# Tuning a minibinder against CheD

A single arginine projects from a loop of the site studied here, which otherwise spans strands, neighbouring loops and the edges of helices. The target is the probable chemoreceptor glutamine deamidase CheD from Litorilituus, and the binder is an 89-residue helical miniprotein. All structures and binding outcomes below come from computational prediction, not measurement.

Target: MSKNILAKTHSSTILLSPGEVIFSDKALQVKTILGSCVAITIWHPNKFGGLCHFLIANKHKTTDTKTTNYRYGEDALHFLYMKMSDHAPVHEYELRLFGGANMYASNTSPTVGENNVAYAKHWAKQHNLNFTQQDILGKQSRSLFFDLSTGNVCLQQYQQGHHHDH

Starting binder: EFLLDAFDDELEELREAMRHGGFESFKRALIDVIKSLKSYLESEGSLNKEVDKIFDNFLESLKKSNDPRDQQYFFNQLFELLIFILQNQ

Folding the sequences together gives this model.
């Protein structure tokens, strides 16, 4: 008996916060907002995929390495890779990279955003993966909308406070 | 101690407030976290004028917001503030 007979067929929107990950074969739409953090979308033509939103590439020396925490790129990207490899050959996925802005005009080099982007690119290269789209760095936050049913990604500049006249 | 780990409980409590509370409850909780963070930096002698101004601008923007759709933005901005502090320590 197919599970599809018992399910309602309608789209739902998931708000993905920093340090969260998702992988699904449902008709989901995922929204997230990026500053210096990065998001990686993964999508398979059979209409499943996922997204991570990590804050900092690597755990600090004092961070408990036995606890998984998806705010760290190490853990978030490991999650994505394991999910990809468990469900299909990894080269069949379409991967995209977003974020890494320098929100406060920091003079530190590299910035956290630069380090996050570099880490994601290094990770992809280590696994012989390529990003088919990148929208990275800069100084402004991004609003990302990812449709798992189509694999489409829409980017907008976030606009605060334009919703009301008060 | 690494700042993101030190505030892990507060961040998780905010995440729960986002899921189960109203926007006003979230705003109050976030304001409290920002004030705690500012006090922590002040007690360590790490609160400079640039960081202080960023805290004030963030709090002003948060207090003026009455649109629940801004909730995720402000939660994300807390993480951006934490990252900025880490880069300047």

Each mutant is built on and compared with the template, the best design so far. Changed residues belong to the binder, and the residues they contact belong to the target.

## R15N, E50T, F74I

Binder Arg15 forms a salt bridge with target Glu20 and hydrogen-bonds to the Pro18 backbone. Glu50 has no steady partner, and Phe74 grazes Gln160. Predicted affinity is much lower, with no reliable binding mode. Losing the charge pair may matter, as may disturbing the binder's fold.

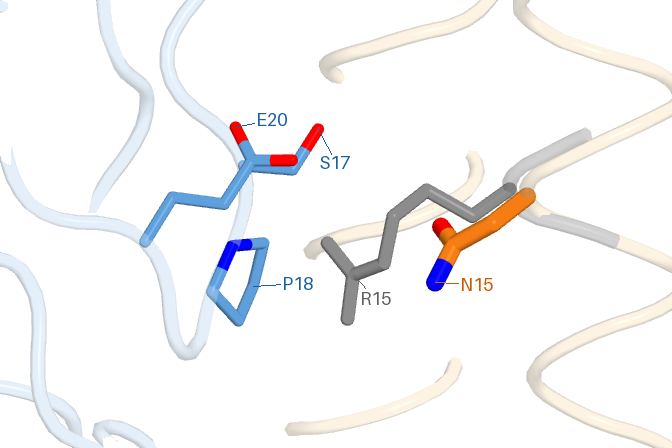
R15N overlaid on the template pose near target Pro18 and Glu20, with the old side chain gray, the new one orange and target residues blue. These views use one predicted model apiece and draw its polar contacts as dashes; some don't hold up in repeat predictions, and the text doesn't count them.

## D8W, Q72H

Binder Asp8 pairs with target Arg71, while Gln72 touches Ile33 and hydrogen-bonds to the Leu16 backbone. Predicted binding is reduced. Trp8 lies against Asn69 and Arg71, and His72 against Leu15. Binder Asp5 takes over the salt bridge but loses its bond to Thr63, suggesting a costly rearrangement.

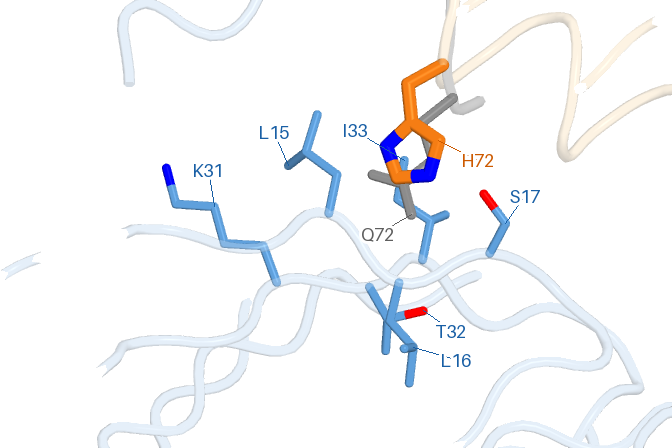
Q72H beside target Leu15, Leu16 and Ile33.

## F2L, I54L, E80N

Binder Phe2 rests on target His60 and Tyr72, and Ile54 on Tyr104. Glu80 hydrogen-bonds to Ser36 and touches Gly35 and Met103. Predicted affinity falls sharply. Leu54 keeps its contact, but Leu2 only brushes Thr62, and Asn80 bonds to just the backbone of Ser36. Losing the ring, the charge or both may be responsible.

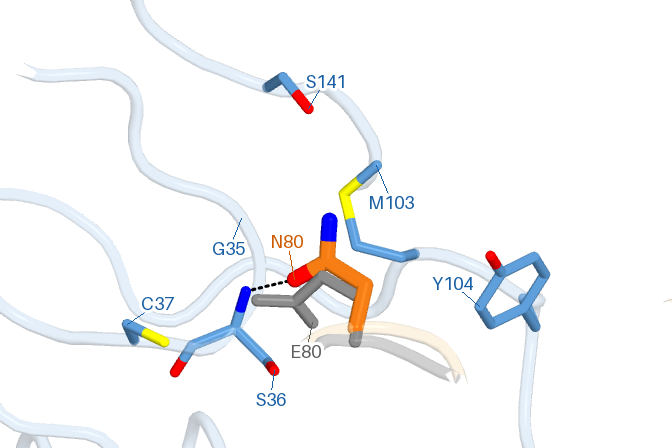
E80N near target Gly35, Ser36 and Met103.

## D5L, R69Y

Binder Asp5 hydrogen-bonds to target Thr63 and Tyr72, and Arg69 lies against His163. The mutant has much lower predicted affinity. Tyr69 preserves its contact, whereas leucine cannot accept hydrogen bonds and nearby Phe2 loses both partners. The binder's N-terminal end probably loosens.

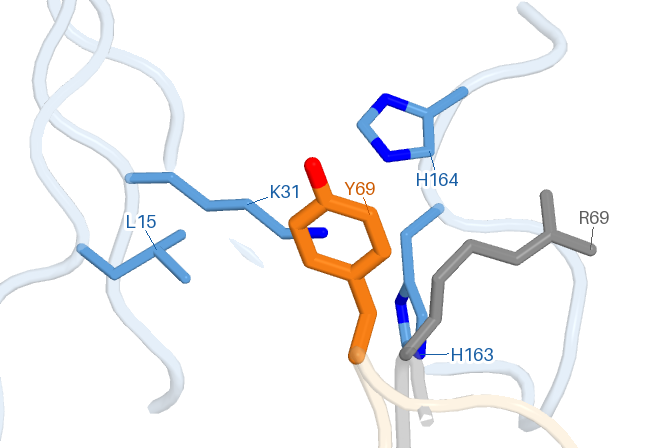
R69Y beside target His163 and His164.

## V51I, N76R, I83L

Binder Val51 has no lasting contact, Asn76 touches target Pro18 and bonds to the Ile33 backbone, and Ile83 meets Val112. Predicted binding is greatly reduced, and no dependable pose emerges. A long, charged arginine may not fit where the small amide sat.

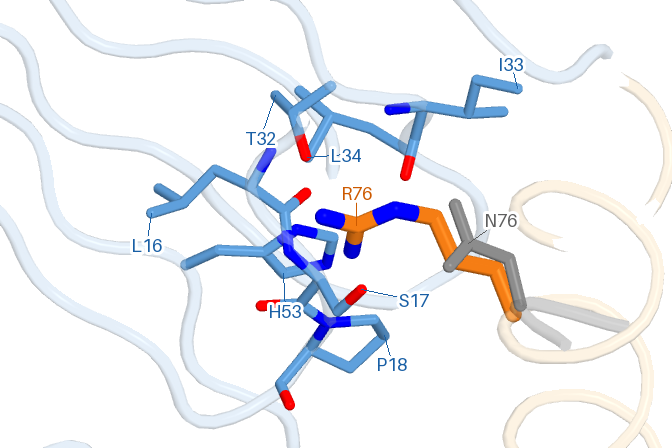
N76R overlaid on the template pose near target Pro18 and Ile33.

## L11K, D67N, L81Q

Binder Leu11, Asp67 and Leu81 only graze target Arg71, His163 and Tyr104, respectively. Predicted affinity is far lower. The binder docks differently, with Asn67 bonding to Thr62 and Gln81 touching Pro18. Making two leucines polar may upset the packing that positions the helices.

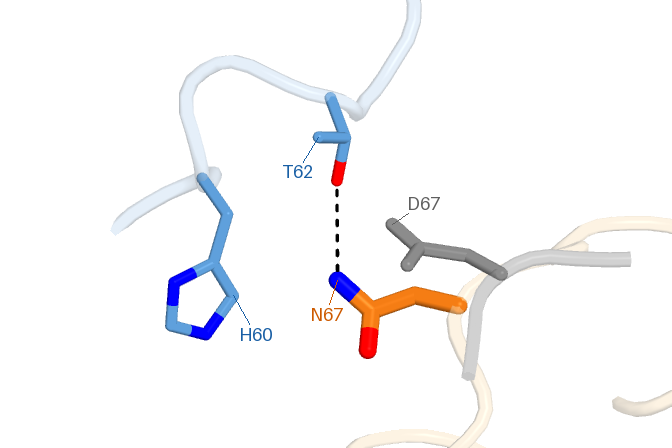
D67N near target His60 and Thr62, with the old binder overlaid on the new pose.

## E80Y, L81V, Q87N

Binder Glu80 bonds to target Ser36, and Leu81 skims Tyr104. Gln87 hydrogen-bonds to Ser106, Thr108 and the Val112 backbone. Predicted binding is severely reduced, leaving no trustworthy pose. Tyrosine may crowd the Ser36 loop, and asparagine may be too short to reach its partners.

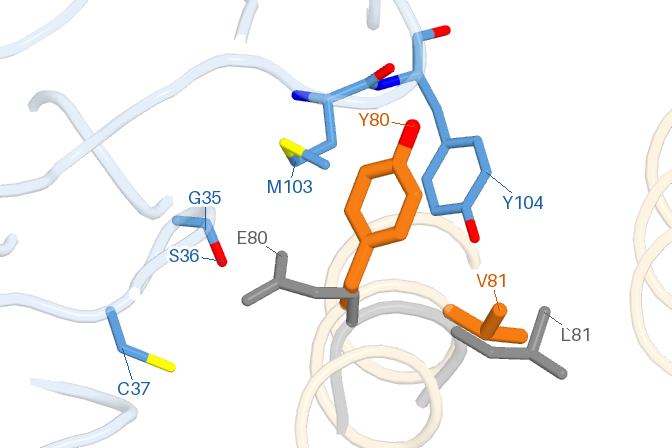
E80Y and L81V overlaid on the template pose near target Ser36, Met103 and Tyr104.

## Y73E, F74Y, I83H

Binder Tyr73 lies on target Tyr158 and Gln160, Phe74 brushes Gln160, and Ile83 contacts Val112. Predicted affinity drops steeply, and the binder's placement is uncertain. Polar groups at 73 and 83 plausibly suit these packing sites poorly.

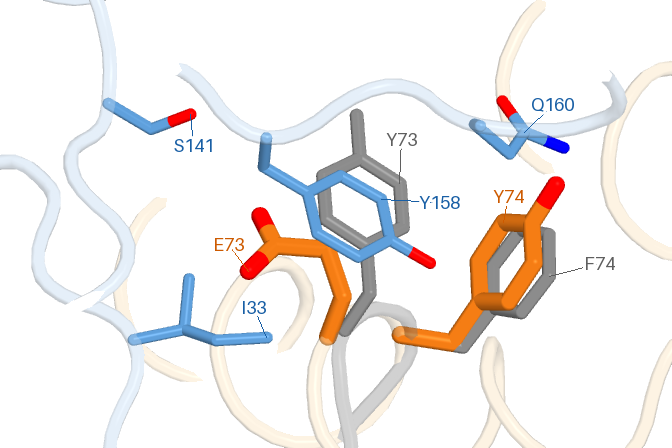
Y73E and F74Y overlaid on the template pose near target Tyr158 and Gln160.

## Y73H, N76Q, L86I

Binder Tyr73 contacts target Tyr158 and Gln160, Asn76 contacts Pro18 and the Ile33 backbone, and Leu86 grazes Ile56. Predicted binding is improved, and this mutant becomes the template. His73 keeps a ring against Tyr158, Gln76 rests on Ile33, and Ile86 stays marginal. Binder Phe2 also gains Ile56. The helix may seat better, but no single change can be credited.

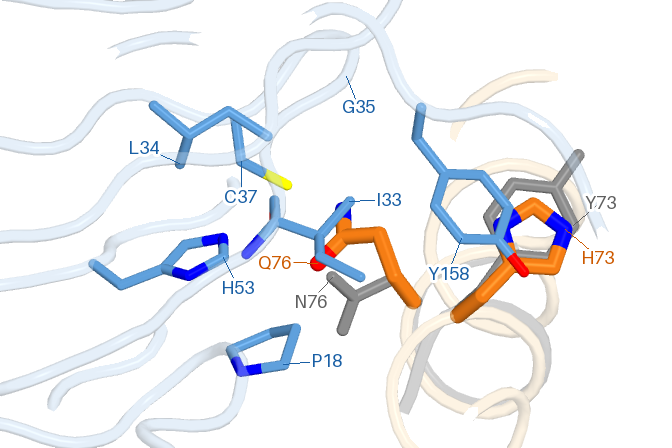
N76Q and Y73H near target Pro18, Ile33 and Tyr158.

## E1K, E80R, I83V

Binder Glu1 skims target Thr62, Glu80 bonds to Ser36, and Ile83 now touches Leu55, Ile56 and Val112. Predicted affinity is much lower, without a credible pose. Arginine cannot replace a carboxylate as a hydrogen-bond acceptor, and valine may underfill the hydrophobic patch.

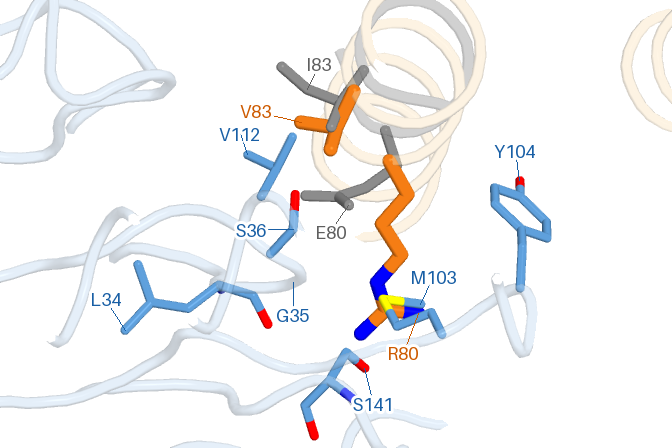
E80R and I83V overlaid on the template pose near target Ser36, Met103 and Val112.

## L4E, D8E

Binder Leu4 sits against target Leu55 and Ile56, and Asp8 pairs with Arg71. A large reduction in binding is predicted. Glu8 keeps the salt bridge, but Glu4 makes only glancing contacts and binder Phe2 loses its packing. A charge beside the hydrophobic patch is the likelier problem.

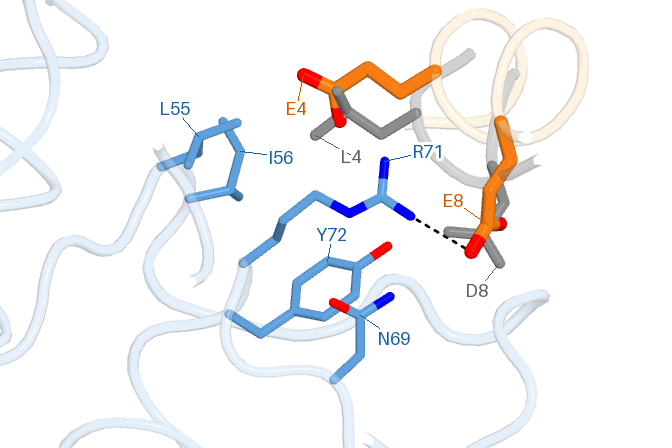
L4E and D8E near target Leu55, Ile56 and Arg71.

## Q72Y, E80D, Q87E

Binder Gln72 touches target Leu15 and Ile33 and bonds to the Leu16 and Lys31 backbones. Glu80 bonds to Ser36, and Gln87 to Ser106, Thr108 and Val112. Predicted affinity is higher, so all three changes enter the template. Tyr72 lies on Leu15, Asp80 holds the Ser36 backbone, and Glu87 keeps glutamine's hydrogen bonds. Binder Glu12 gains a salt bridge with Arg71, so part of the benefit may be indirect.

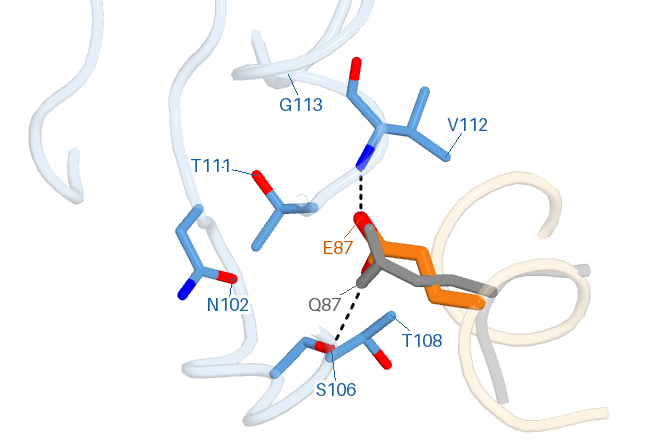
Q87E among target Ser106, Thr108, Thr111 and Val112.

## S46G, D70K, I83L

Binder Ser46 has no regular partner, Asp70 hydrogen-bonds to target His163, and Ile83 touches Ser36, Leu55 and Val112. Predicted binding is essentially unchanged, and the template stays. Lys70 bonds to the His163 backbone, while Leu83 retains Leu55 and Val112. Leucine's tolerance here suggests it was not the main problem alongside V51I and N76R.

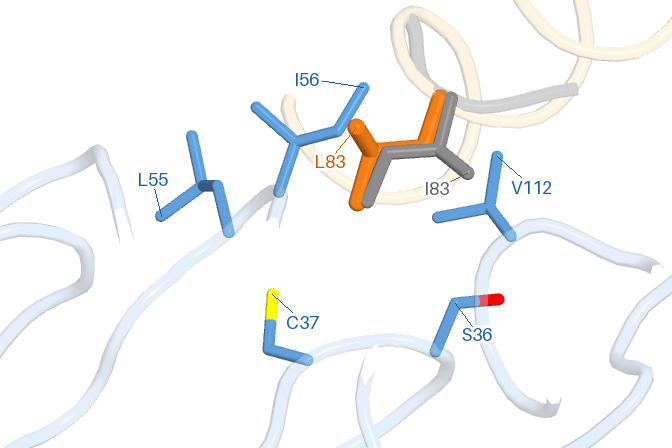
I83L near target Ser36, Leu55 and Val112.

## E12D, D70K

Binder Glu12 pairs with target Arg71, and Asp70 bonds to His163. The mutant has higher predicted affinity and replaces the template. Asp12 keeps the salt bridge, and Lys70 only grazes His163, so the contacts do not explain the gain. The previous mutant also carried D70K, which hints at E12D without isolating it.

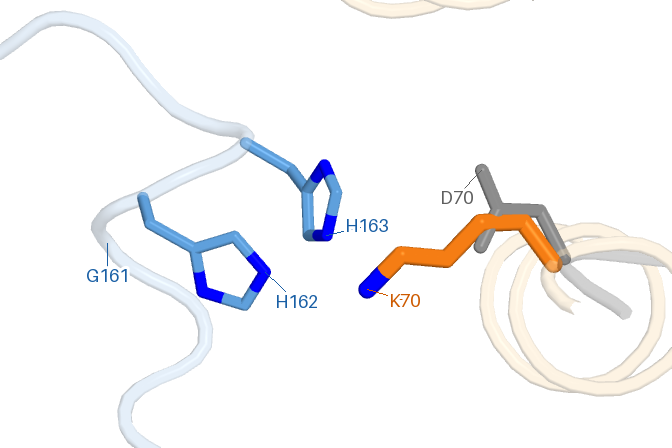
D70K beside target His162 and His163.

## D8S, A29R

Binder Asp8 bonds to target Asn69 and pairs with Arg71, while Ala29 has no steady contact. Predicted binding is about the same, and neither change is kept. Ser8 hydrogen-bonds to Arg71, and Arg29 finds no partner. Binder Asp12 may now supply enough negative charge.

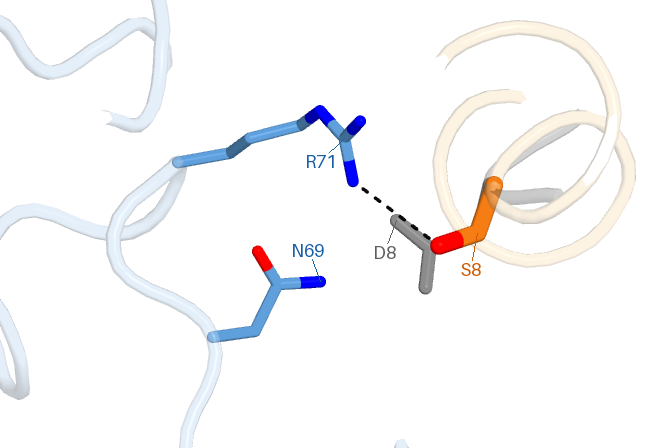
D8S near target Asn69 and Arg71.

## H73Y, Q76M, Q77I

Binder His73 touches target Ile33 and Tyr158, Gln76 touches Ile33, and Gln77 brushes Tyr104 and Gln160. Predicted affinity is lower. Met76 adds Pro18 and Ile77 stays marginal, but Tyr73 has no stable contact and binder Phe75 loses Pro18. Tyrosine did make contact in the starting design, so its fit probably depends on its neighbours.

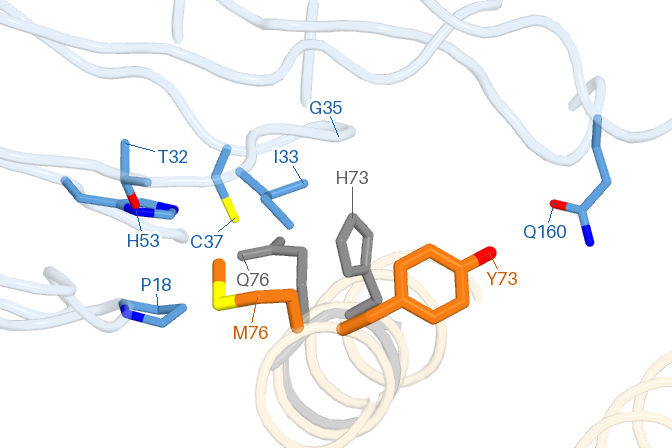
Q76M and H73Y near target Pro18, Ile33 and Gln160.

## F2N, I54L

Binder Phe2 rests on target His60 and Tyr72, and Ile54 on Tyr104. Predicted binding is reduced. Leu54 holds its contact, while Asn2 retains only His60. Losing the ring is a plausible cause, although both Phe2 replacements came with I54L.

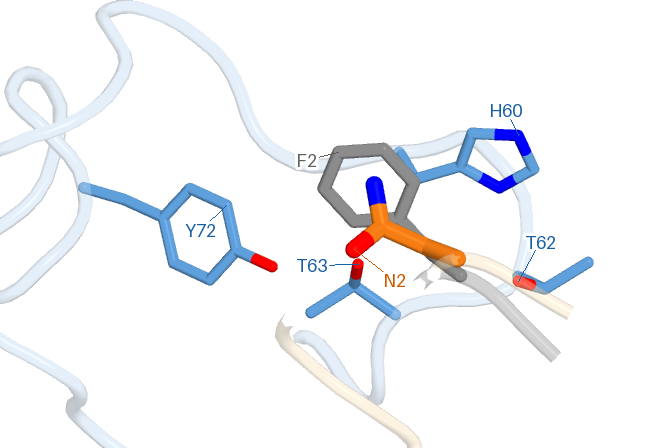
F2N near target His60 and Tyr72.

## The final design and what CheD favors

The best design is the template produced by E12D and D70K, which also carries Q72Y, Y73H, N76Q, E80D, L86I and Q87E. Its modelled interface is confident, and its predicted affinity is much higher than that of the start.

Final binder: EFLLDAFDDELDELREAMRHGGFESFKRALIDVIKSLKSYLESEGSLNKEVDKIFDNFLESLKKSNDPRKQYHFFQQLFDLLIFIIENQ

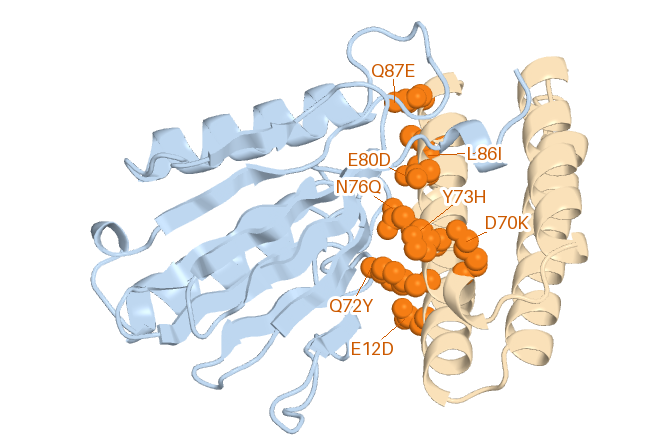
The final complex, with the target pale blue, the binder pale orange and side chains that differ from the start as orange spheres.

The predictions favor a binder whose fourth helix carries most of the packing. Tyr72 covers target residues 15 to 17, Thr32 and Ile33, His73 meets Tyr158, and a neutral Gln76 lies on Ile33. Phe75 and Phe79 cover target Pro18, Phe84 and Ile54 meet Tyr104, and position 83 suits isoleucine or leucine against Val112. A short acid at 80 engages the target's Ser36 backbone, and a side chain of glutamate's length at 87 reaches the Ser106 to Val112 stretch.

At the binder's N-terminal end, the predictions favor an aromatic residue at 2, a hydrophobic one at 4 and a hydrogen-bonding aspartate at 5. Acidic side chains at 8 and 12 face target Arg71, though serine is tolerated at 8, and Arg15 and Arg19 pair with target Glu20.

They disfavor bulky or positive residues at 80, arginine at 76, acids at 4 or 73, and polar replacements for Leu11 and Leu81. Because every mutant combines changes, these position-level preferences remain inferences.